# Redesigning a Minibinder Against Protein CBG20697

The target is Protein CBG20697 from Caenorhabditis.

Target sequence: MFQKDVAGSQLLVASGWDGTCRVYEVGKLGEFSEKLVFTHGKPLLTCTFAGYNKVAFAGVDHNVKLADIETGNGTQLGSHALAVRCLEFNPISSLIVSGGWDSSVKLWDARSYGNGAVDSVNVSSSVYAMDVLKHMVLVGTKDRKIYMFDSRKLREPVQVRAIGISGVSKSFN

Starting binder sequence: MTLKEIVKMGYGSAKLLRRDPKNPEKYLTAKITVDPESNKIIITVRDQENEIVEEIEIDLDDD

Structure prediction before any mutation:
Amino acid sequence: MFQKDVAGSQLLVASGWDGTCRVYEVGKLGEFSEKLVFTHGKPLLTCTFAGYNKVAFAGVDHNVKLADIETGNGTQLGSHALAVRCLEFNPISSLIVSGGWDSSVKLWDARSYGNGAVDSVNVSSSVYAMDVLKHMVLVGTKDRKIYMFDSRKLREPVQVRAIGISGVSKSFN
Amino acid sequence: MTLKEIVKMGYGSAKLLRRDPKNPEKYLTAKITVDPESNKIIITVRDQENEIVEEIEIDLDDD
Repeated sequence: MFQKDVAGSQLLVASGWDGTCRVYEVGKLGEFSEKLVFTHGKPLLTCTFAGYNKVAFAGVDHNVKLADIETGNGTQLGSHALAVRCLEFNPISSLIVSGGWDSSVKLWDARSYGNGAVDSVNVSSSVYAMDVLKHMVLVGTKDRKIYMFDSRKLREPVQVRAIGISGVSKSFN
Repeated sequence: MTLKEIVKMGYGSAKLLRRDPKNPEKYLTAKITVDPESNKIIITVRDQENEIVEEIEIDLDDD
């Protein structure tokens, strides 16, 4: 439960087709004003907050980037072989999880970067949707499967389930 | 600018962060999705244990 906010207590990050990742401040009246713009070269497909002071973003140029909200300084964490469709953040482990059209799921350390992905695993087809719940990573694929991974031991999925046609959700993202 | 205006502009992904003004290292996050069948914004709020603590629905229709 938050007390009365000061300016900058609430932020929104949005990834843009124009290749920018924009961070907005939310005012007391619910209005959004632009705080920062991170310019990227090609369309972004996904973004997330990576802790209280960082944003991650990725898209069509295959690169996964991390930027500090306060300084505006950014770095490239690494890349996928094809477009990065999904980014999620696990606040328990401080890991960023990425899923790409190259059928890979990668983990990145939001606190200690410079050595590429800390782990990577392949799935059966392009990653279309992802979510993180506690230590579990849920991955939805183009061939209509759901993979469940334990992020602490990514080597083998805990479970793989096929989704029937009636089980496909537009809200997967 | 309003949240509805940002959603209507179109984007690849959007997330919210709400920091405690006294201790910014304490925060909530939210995922924003649009359900086109119901024409609603769905905001799913999570704590730092990655537990869902709230879901909010906002009608995109202007009434």

Every structure and binding outcome described here comes from computation rather than measurement.

## Step 1: Arg18Met

Arg18, in the binder's first strand, rests against target Phe2 and Gln10. With methionine there, predicted affinity is higher, and this becomes the parent sequence. Met18 touches the same pair, while binder Arg19 gains packing against target Ser9. The site probably suits a long side chain without needing its charge.

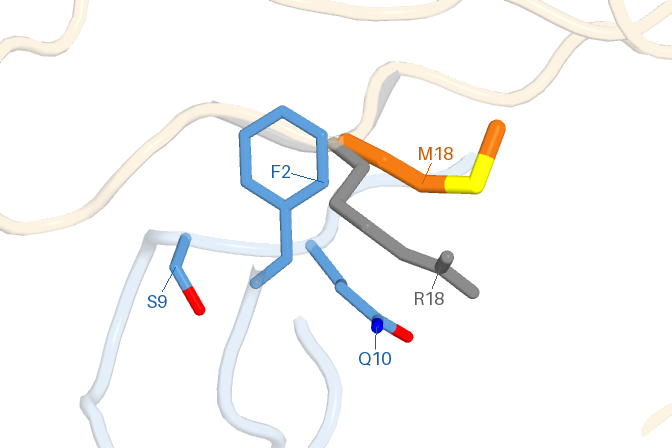
Arg18Met beside target Phe2, Ser9 and Gln10, with the old side chain gray, the new one orange and target residues blue. Throughout, dashed lines are the polar contacts of just the one model drawn; the text goes by what most predictions agree on, which may be fewer bonds.

## Step 2: Gly12Pro + Lys15Arg + Asn50Leu

Binder Gly12 shares a backbone hydrogen bond with target Ser15, Lys15 forms a salt bridge with target Glu88, and Asn50 meets target Pro91 and Val132. The variant ranks better and is carried forward.

Pro12 trades its hydrogen bond for packing against target Ser15, Gly16, Trp17 and Leu45. Arg15 keeps the salt bridge and bonds to the target backbone at Cys47 and Leu87. Leu50 covers target Pro91, Val132 and Leu133. Burying more nonpolar surface under loop positions 12 and 50 plausibly helps, although no replacement is isolated.

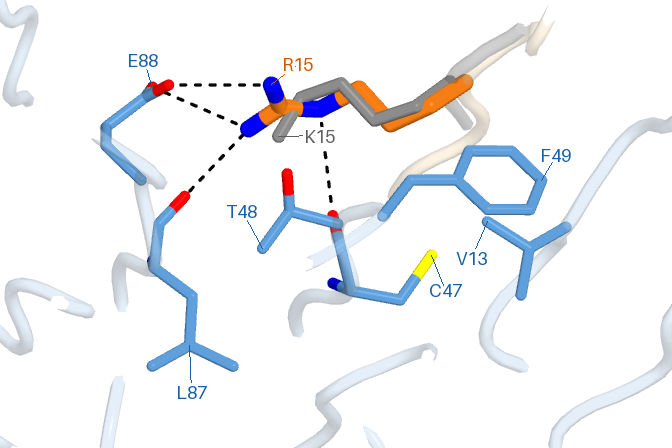
Lys15Arg among target Val13, Cys47, Phe49, Leu87 and Glu88.

## Step 3: Met1Leu + Pro12Asp + Met18Glu

Binder Met1 contacts target Tyr24 and Phe32, Pro12 lies against the target's Trp17 patch, and Met18 touches target Gln10. This combination comes out behind in the prediction and is dropped. Leu1 keeps its partners and Glu18 touches target Phe2 and Gln10, but Asp12 loses Trp17 while regaining the backbone bond to target Ser15. Placing carboxylates beside nonpolar surfaces may be the cost.

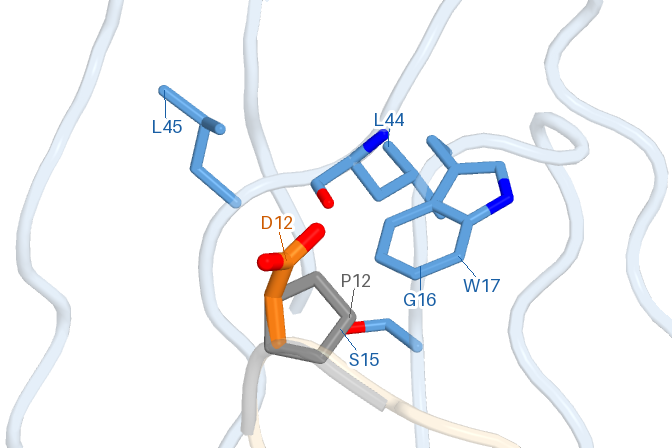
Pro12Asp near target Ser15, Gly16, Trp17 and Leu45.

## Step 4: Pro21Arg

Pro21, in a binder loop, leans on target Val6 and Ser9. Predicted affinity is essentially unchanged, so proline stays. Arginine only grazes target Ala7, Gly8 and Ser9, suggesting that the proline's packing contributes little.

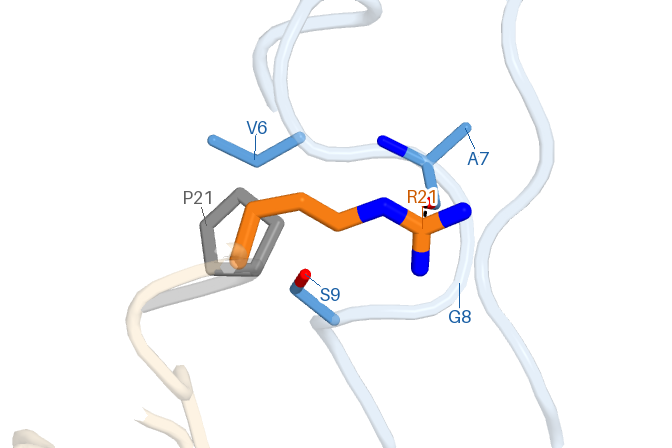
Pro21Arg beside target Val6 through Ser9.

## Step 5: Leu28Ala + Glu49Trp + Glu54Ser

Binder Leu28 and Glu54 have no lasting target contact, and Glu49 only brushes target Ile92 and Lys134. The variant is inferior by the score and is set aside. Trp49 now rests on Ile92, so the contacts do not explain the decline.

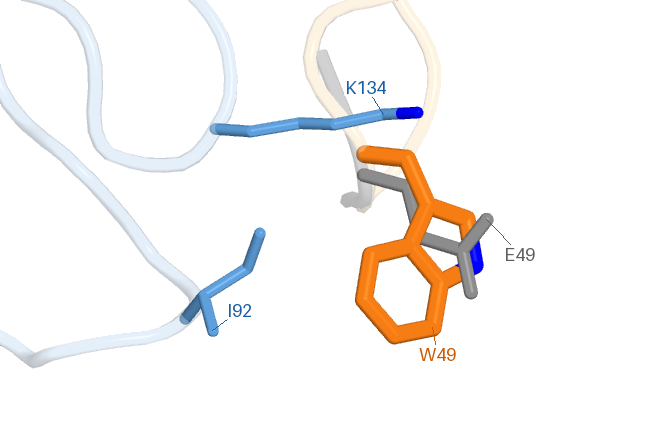
Glu49Trp near target Ile92 and Lys134.

## Step 6: Leu17Ile

Binder Leu17 pairs its backbone with target Leu11 and sets its side chain against target Phe49 and Tyr52. The replacement ranks about level with the parent sequence and is not kept. Isoleucine preserves these contacts and adds packing against Leu11, so either aliphatic shape seems to fit.

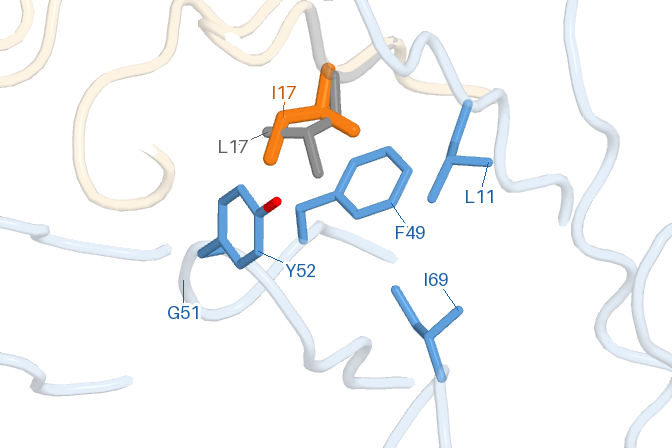
Leu17Ile among target Leu11, Phe49 and Tyr52.

## Step 7: Tyr11His + Ala14Ile + Arg19Pro

Binder Tyr11 hydrogen-bonds to target Tyr24, and binder Ala14 touches the target's own Ala14. Arg19 pairs with the backbone of target Ser9 and contacts target Tyr52 and Glu70. By the model, the variant is far less likely to bind, and it is discarded.

The binder docks differently, with Ile14 near target Met130 and Pro19 at target Arg144. Proline lacks the amide hydrogen used in strand pairing and may unseat the first strand, though the other replacements could contribute.

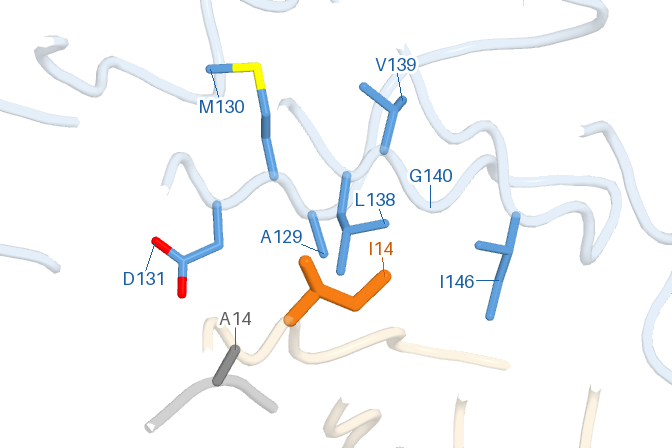
Ala14Ile, with the old binder laid onto the new pose, near target Ala129, Met130, Asp131 and Leu138.

## Step 8: Leu17Ala + Leu28Gly + Glu49His

Binder Leu17 sits against target Phe49 and Tyr52, whereas Leu28 and Glu49 make little or no contact. Predicted affinity is much lower, and the parent sequence stands. Ala17 keeps its backbone bond and Phe49 but no longer reaches Tyr52; Gly28 and His49 gain nothing. Lost nonpolar bulk is one likely cause, and flexible glycine may also loosen the binder's second strand.

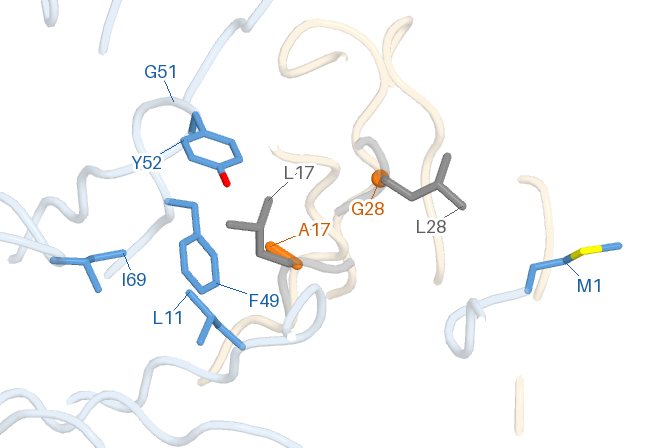
Leu17Ala and Leu28Gly, with target Leu11, Phe49 and Tyr52.

## Step 9: Glu25Gln + Leu28Met + Glu49Lys

Binder Glu25 touches target Tyr52, Leu28 has no regular partner, and Glu49 skirts target Ile92 and Lys134. The prediction hardly moves, so none of these replacements is retained. Gln25 keeps Tyr52, Met28 reaches target Phe2, and Lys49 stays peripheral, while binder Glu51 loses its salt bridge to target Lys134. These changes may be minor or may cancel.

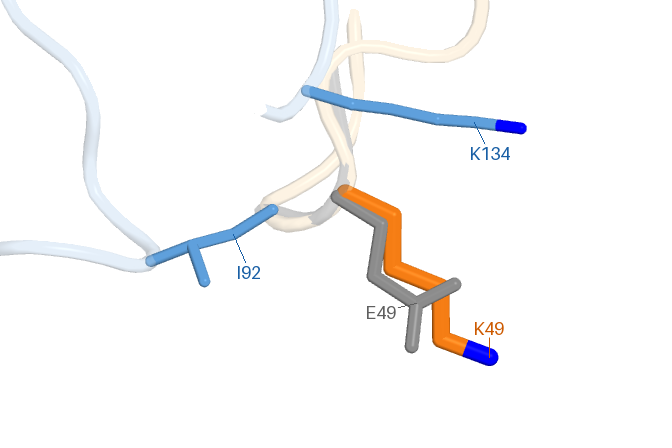
Glu49Lys near target Ile92 and Lys134.

## Step 10: Ile32Val

Ile32, in the binder's second strand, touches target Leu12. Valine is about equal by the score, and isoleucine remains. The shorter side chain gives up that contact, which therefore appears dispensable.

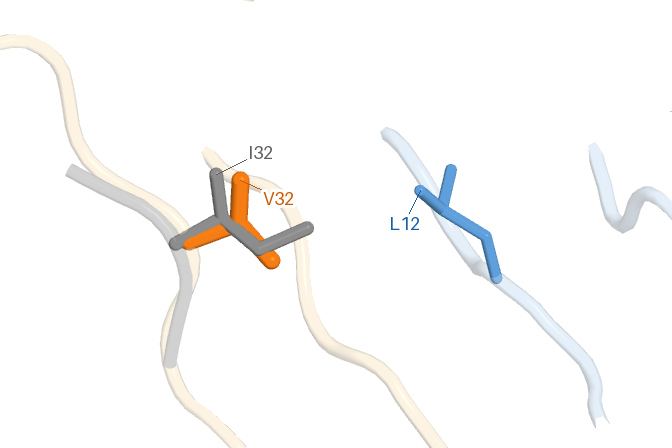
Ile32Val beside target Leu12.

## Step 11: Ala14Ile + Leu16Val + Leu17Ile

Along the binder's first strand, Ala14 meets target Ala14, Leu16 meets target Leu12, and Leu17 meets target Phe49 and Tyr52. The trio comes out ahead in the prediction and becomes the parent sequence.

Ile14 and Val16 both lie against target Leu12, which binder Ile32 no longer touches, and Ile17 adds packing against target Leu11. All three are beta-branched, a shape that favors strands and may steady the backbone pairing. Since Leu17Ile alone is neutral, the gain probably needs at least one of the other two.

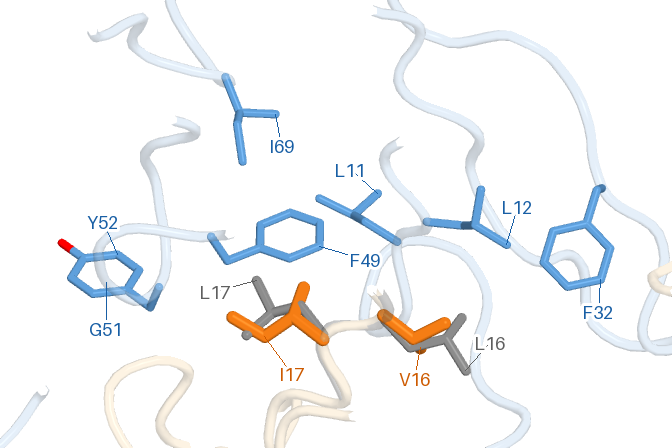
Leu17Ile and Leu16Val among target Leu11, Leu12, Phe49 and Tyr52.

## Step 12: Met1Leu

Binder Met1 nestles against target Tyr24 and Phe32, sharing a backbone bond with the latter. The variant is about as likely to bind, by the model, and methionine stays. Leucine reproduces every contact, presumably because it is similarly sized and nonpolar.

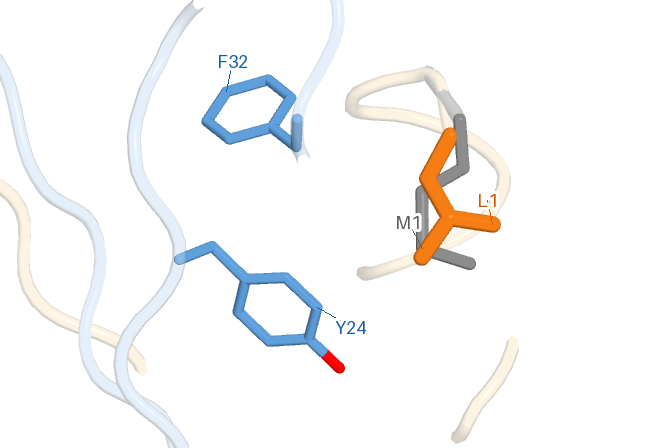
Met1Leu beside target Tyr24 and Phe32.

## Step 13: Pro21Gln + Tyr27Glu + Glu51Asp

Binder Pro21 touches target Val6 and Ser9, Tyr27 covers target Gly51 and Tyr52, and Glu51 pairs with target Lys134. The result ranks worse and is not adopted. Asp51 preserves the salt bridge, but Gln21 and Glu27 scarcely reach the target. Because position 21 tolerates arginine, losing the aromatic ring at 27 is the likelier cause.

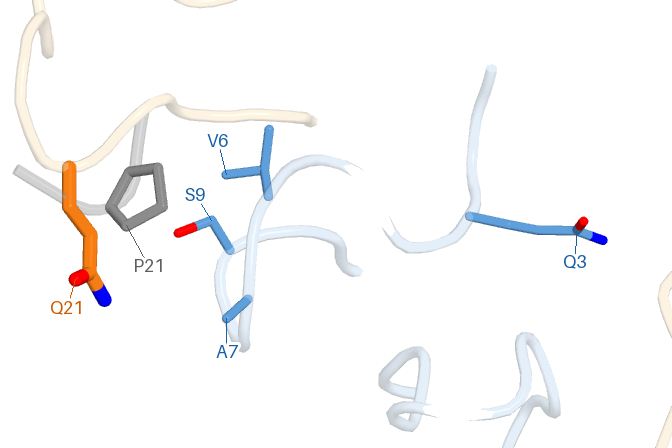
Pro21Gln near target Gln3, Val6, Ala7 and Ser9.

## Step 14: Arg15Tyr + Glu25His + Leu50Glu

Binder Arg15 links target Glu88 with the backbone of target Cys47 and Leu87. Glu25 touches target Tyr52, and Leu50 covers target Pro91, Val132 and Leu133. This set falls far behind in the prediction, leaving the parent sequence in place.

Tyr15 hydrogen-bonds to Glu88 but loses the salt bridge and the bonds to Cys47 and Leu87. His25 has no stable contact, and Glu50 brings charge onto a nonpolar patch, exchanging Val132 for target Lys134. Positions 15 and 50 are both plausible sources of the loss.

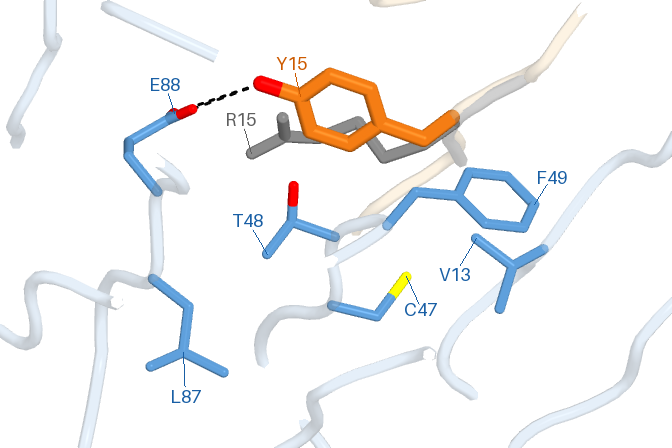
Arg15Tyr among target Cys47, Thr48, Phe49, Leu87 and Glu88.

## Step 15: Ile6Thr + Lys31Pro + Leu50His

Ile6, in the binder's helix, contacts target Leu12, Tyr24 and Phe32. Lys31 forms a salt bridge with target Glu88, and Leu50 occupies the target's Pro91 patch. By the score the variant is greatly inferior, and it is rejected.

Thr6 retains only Phe32 and Pro31 loses the salt bridge, whereas His50 keeps the packing and adds a bond to the backbone of target Val132. A weaker hydrophobic cluster and a proline distorting the second strand could each explain the drop.

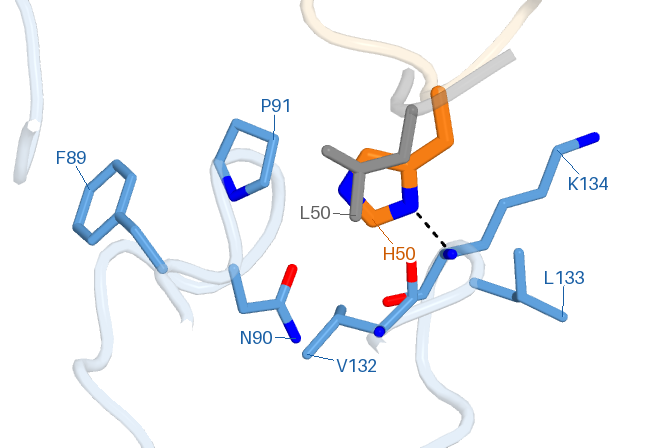
Leu50His near target Pro91, Val132 and Leu133.

## Step 16: Pro12Ile + Ser13Asp + Glu25His

Binder Pro12 rests on target Gly16, Trp17 and Leu45, Ser13 contacts target Ser15, Thr46 and Cys47, and Glu25 touches target Tyr52. Predicted affinity stays much the same, so the parent sequence is retained. Ile12 covers the same patch and bonds to the Ser15 backbone, Asp13 adds a hydrogen bond to Thr46, and His25 keeps Tyr52. Losses elsewhere, including binder Lys31's salt bridge, may offset the added bonds.

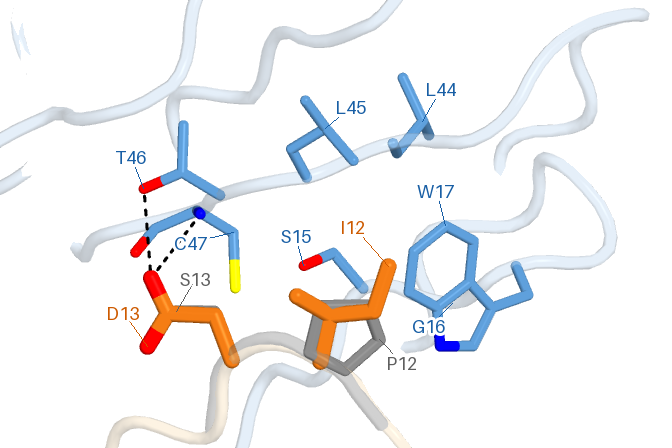
Ser13Asp and Pro12Ile beside target Ser15, Trp17, Leu45, Thr46 and Cys47.

## What the target wants from a binder

The best design comes from step 11 and ranks far better than the start, with a confidently predicted interface. It carries Gly12Pro + Ala14Ile + Lys15Arg + Leu16Val + Leu17Ile + Arg18Met + Asn50Leu.

Final binder sequence: MTLKEIVKMGYPSIRVIMRDPKNPEKYLTAKITVDPESNKIIITVRDQELEIVEEIEIDLDDD

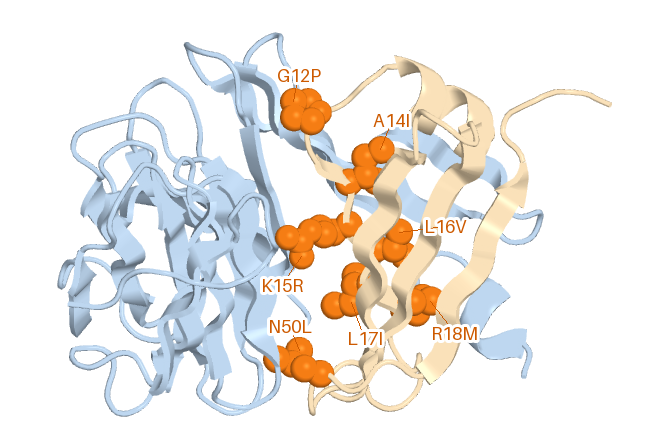
The final complex, with the target pale blue, the binder pale orange and side chains that differ from the start as orange spheres.

The predictions favor a binder strand whose residues 13, 15, 17 and 19 pair with the backbone of target Ser15, Val13, Leu11 and Ser9. Along it, they favor beta-branched nonpolar residues at 14 and 16 against target Leu12, leucine or isoleucine at 17 against target Phe49 and Tyr52, and methionine at 18. Arginines at 15 and 19 supply hydrogen bonds, and binder Arg15 and Lys31 complement the charge of target Glu88.

Around that strand, the favored designs cover nonpolar surface: binder positions 1 and 6 on target Tyr24 and Phe32, proline or perhaps isoleucine at 12 on target Trp17, tyrosine at 27 on target Tyr52, and leucine at 50 on target Pro91.

The predictions disfavor proline or glycine at binder strand positions 19, 28 and 31, smaller side chains at 6 and 17, tyrosine at 15, and acidic residues at 12, 18, 27 and 50. Most of these preferences are inferred from grouped replacements; only Arg18Met is shown to raise predicted affinity on its own.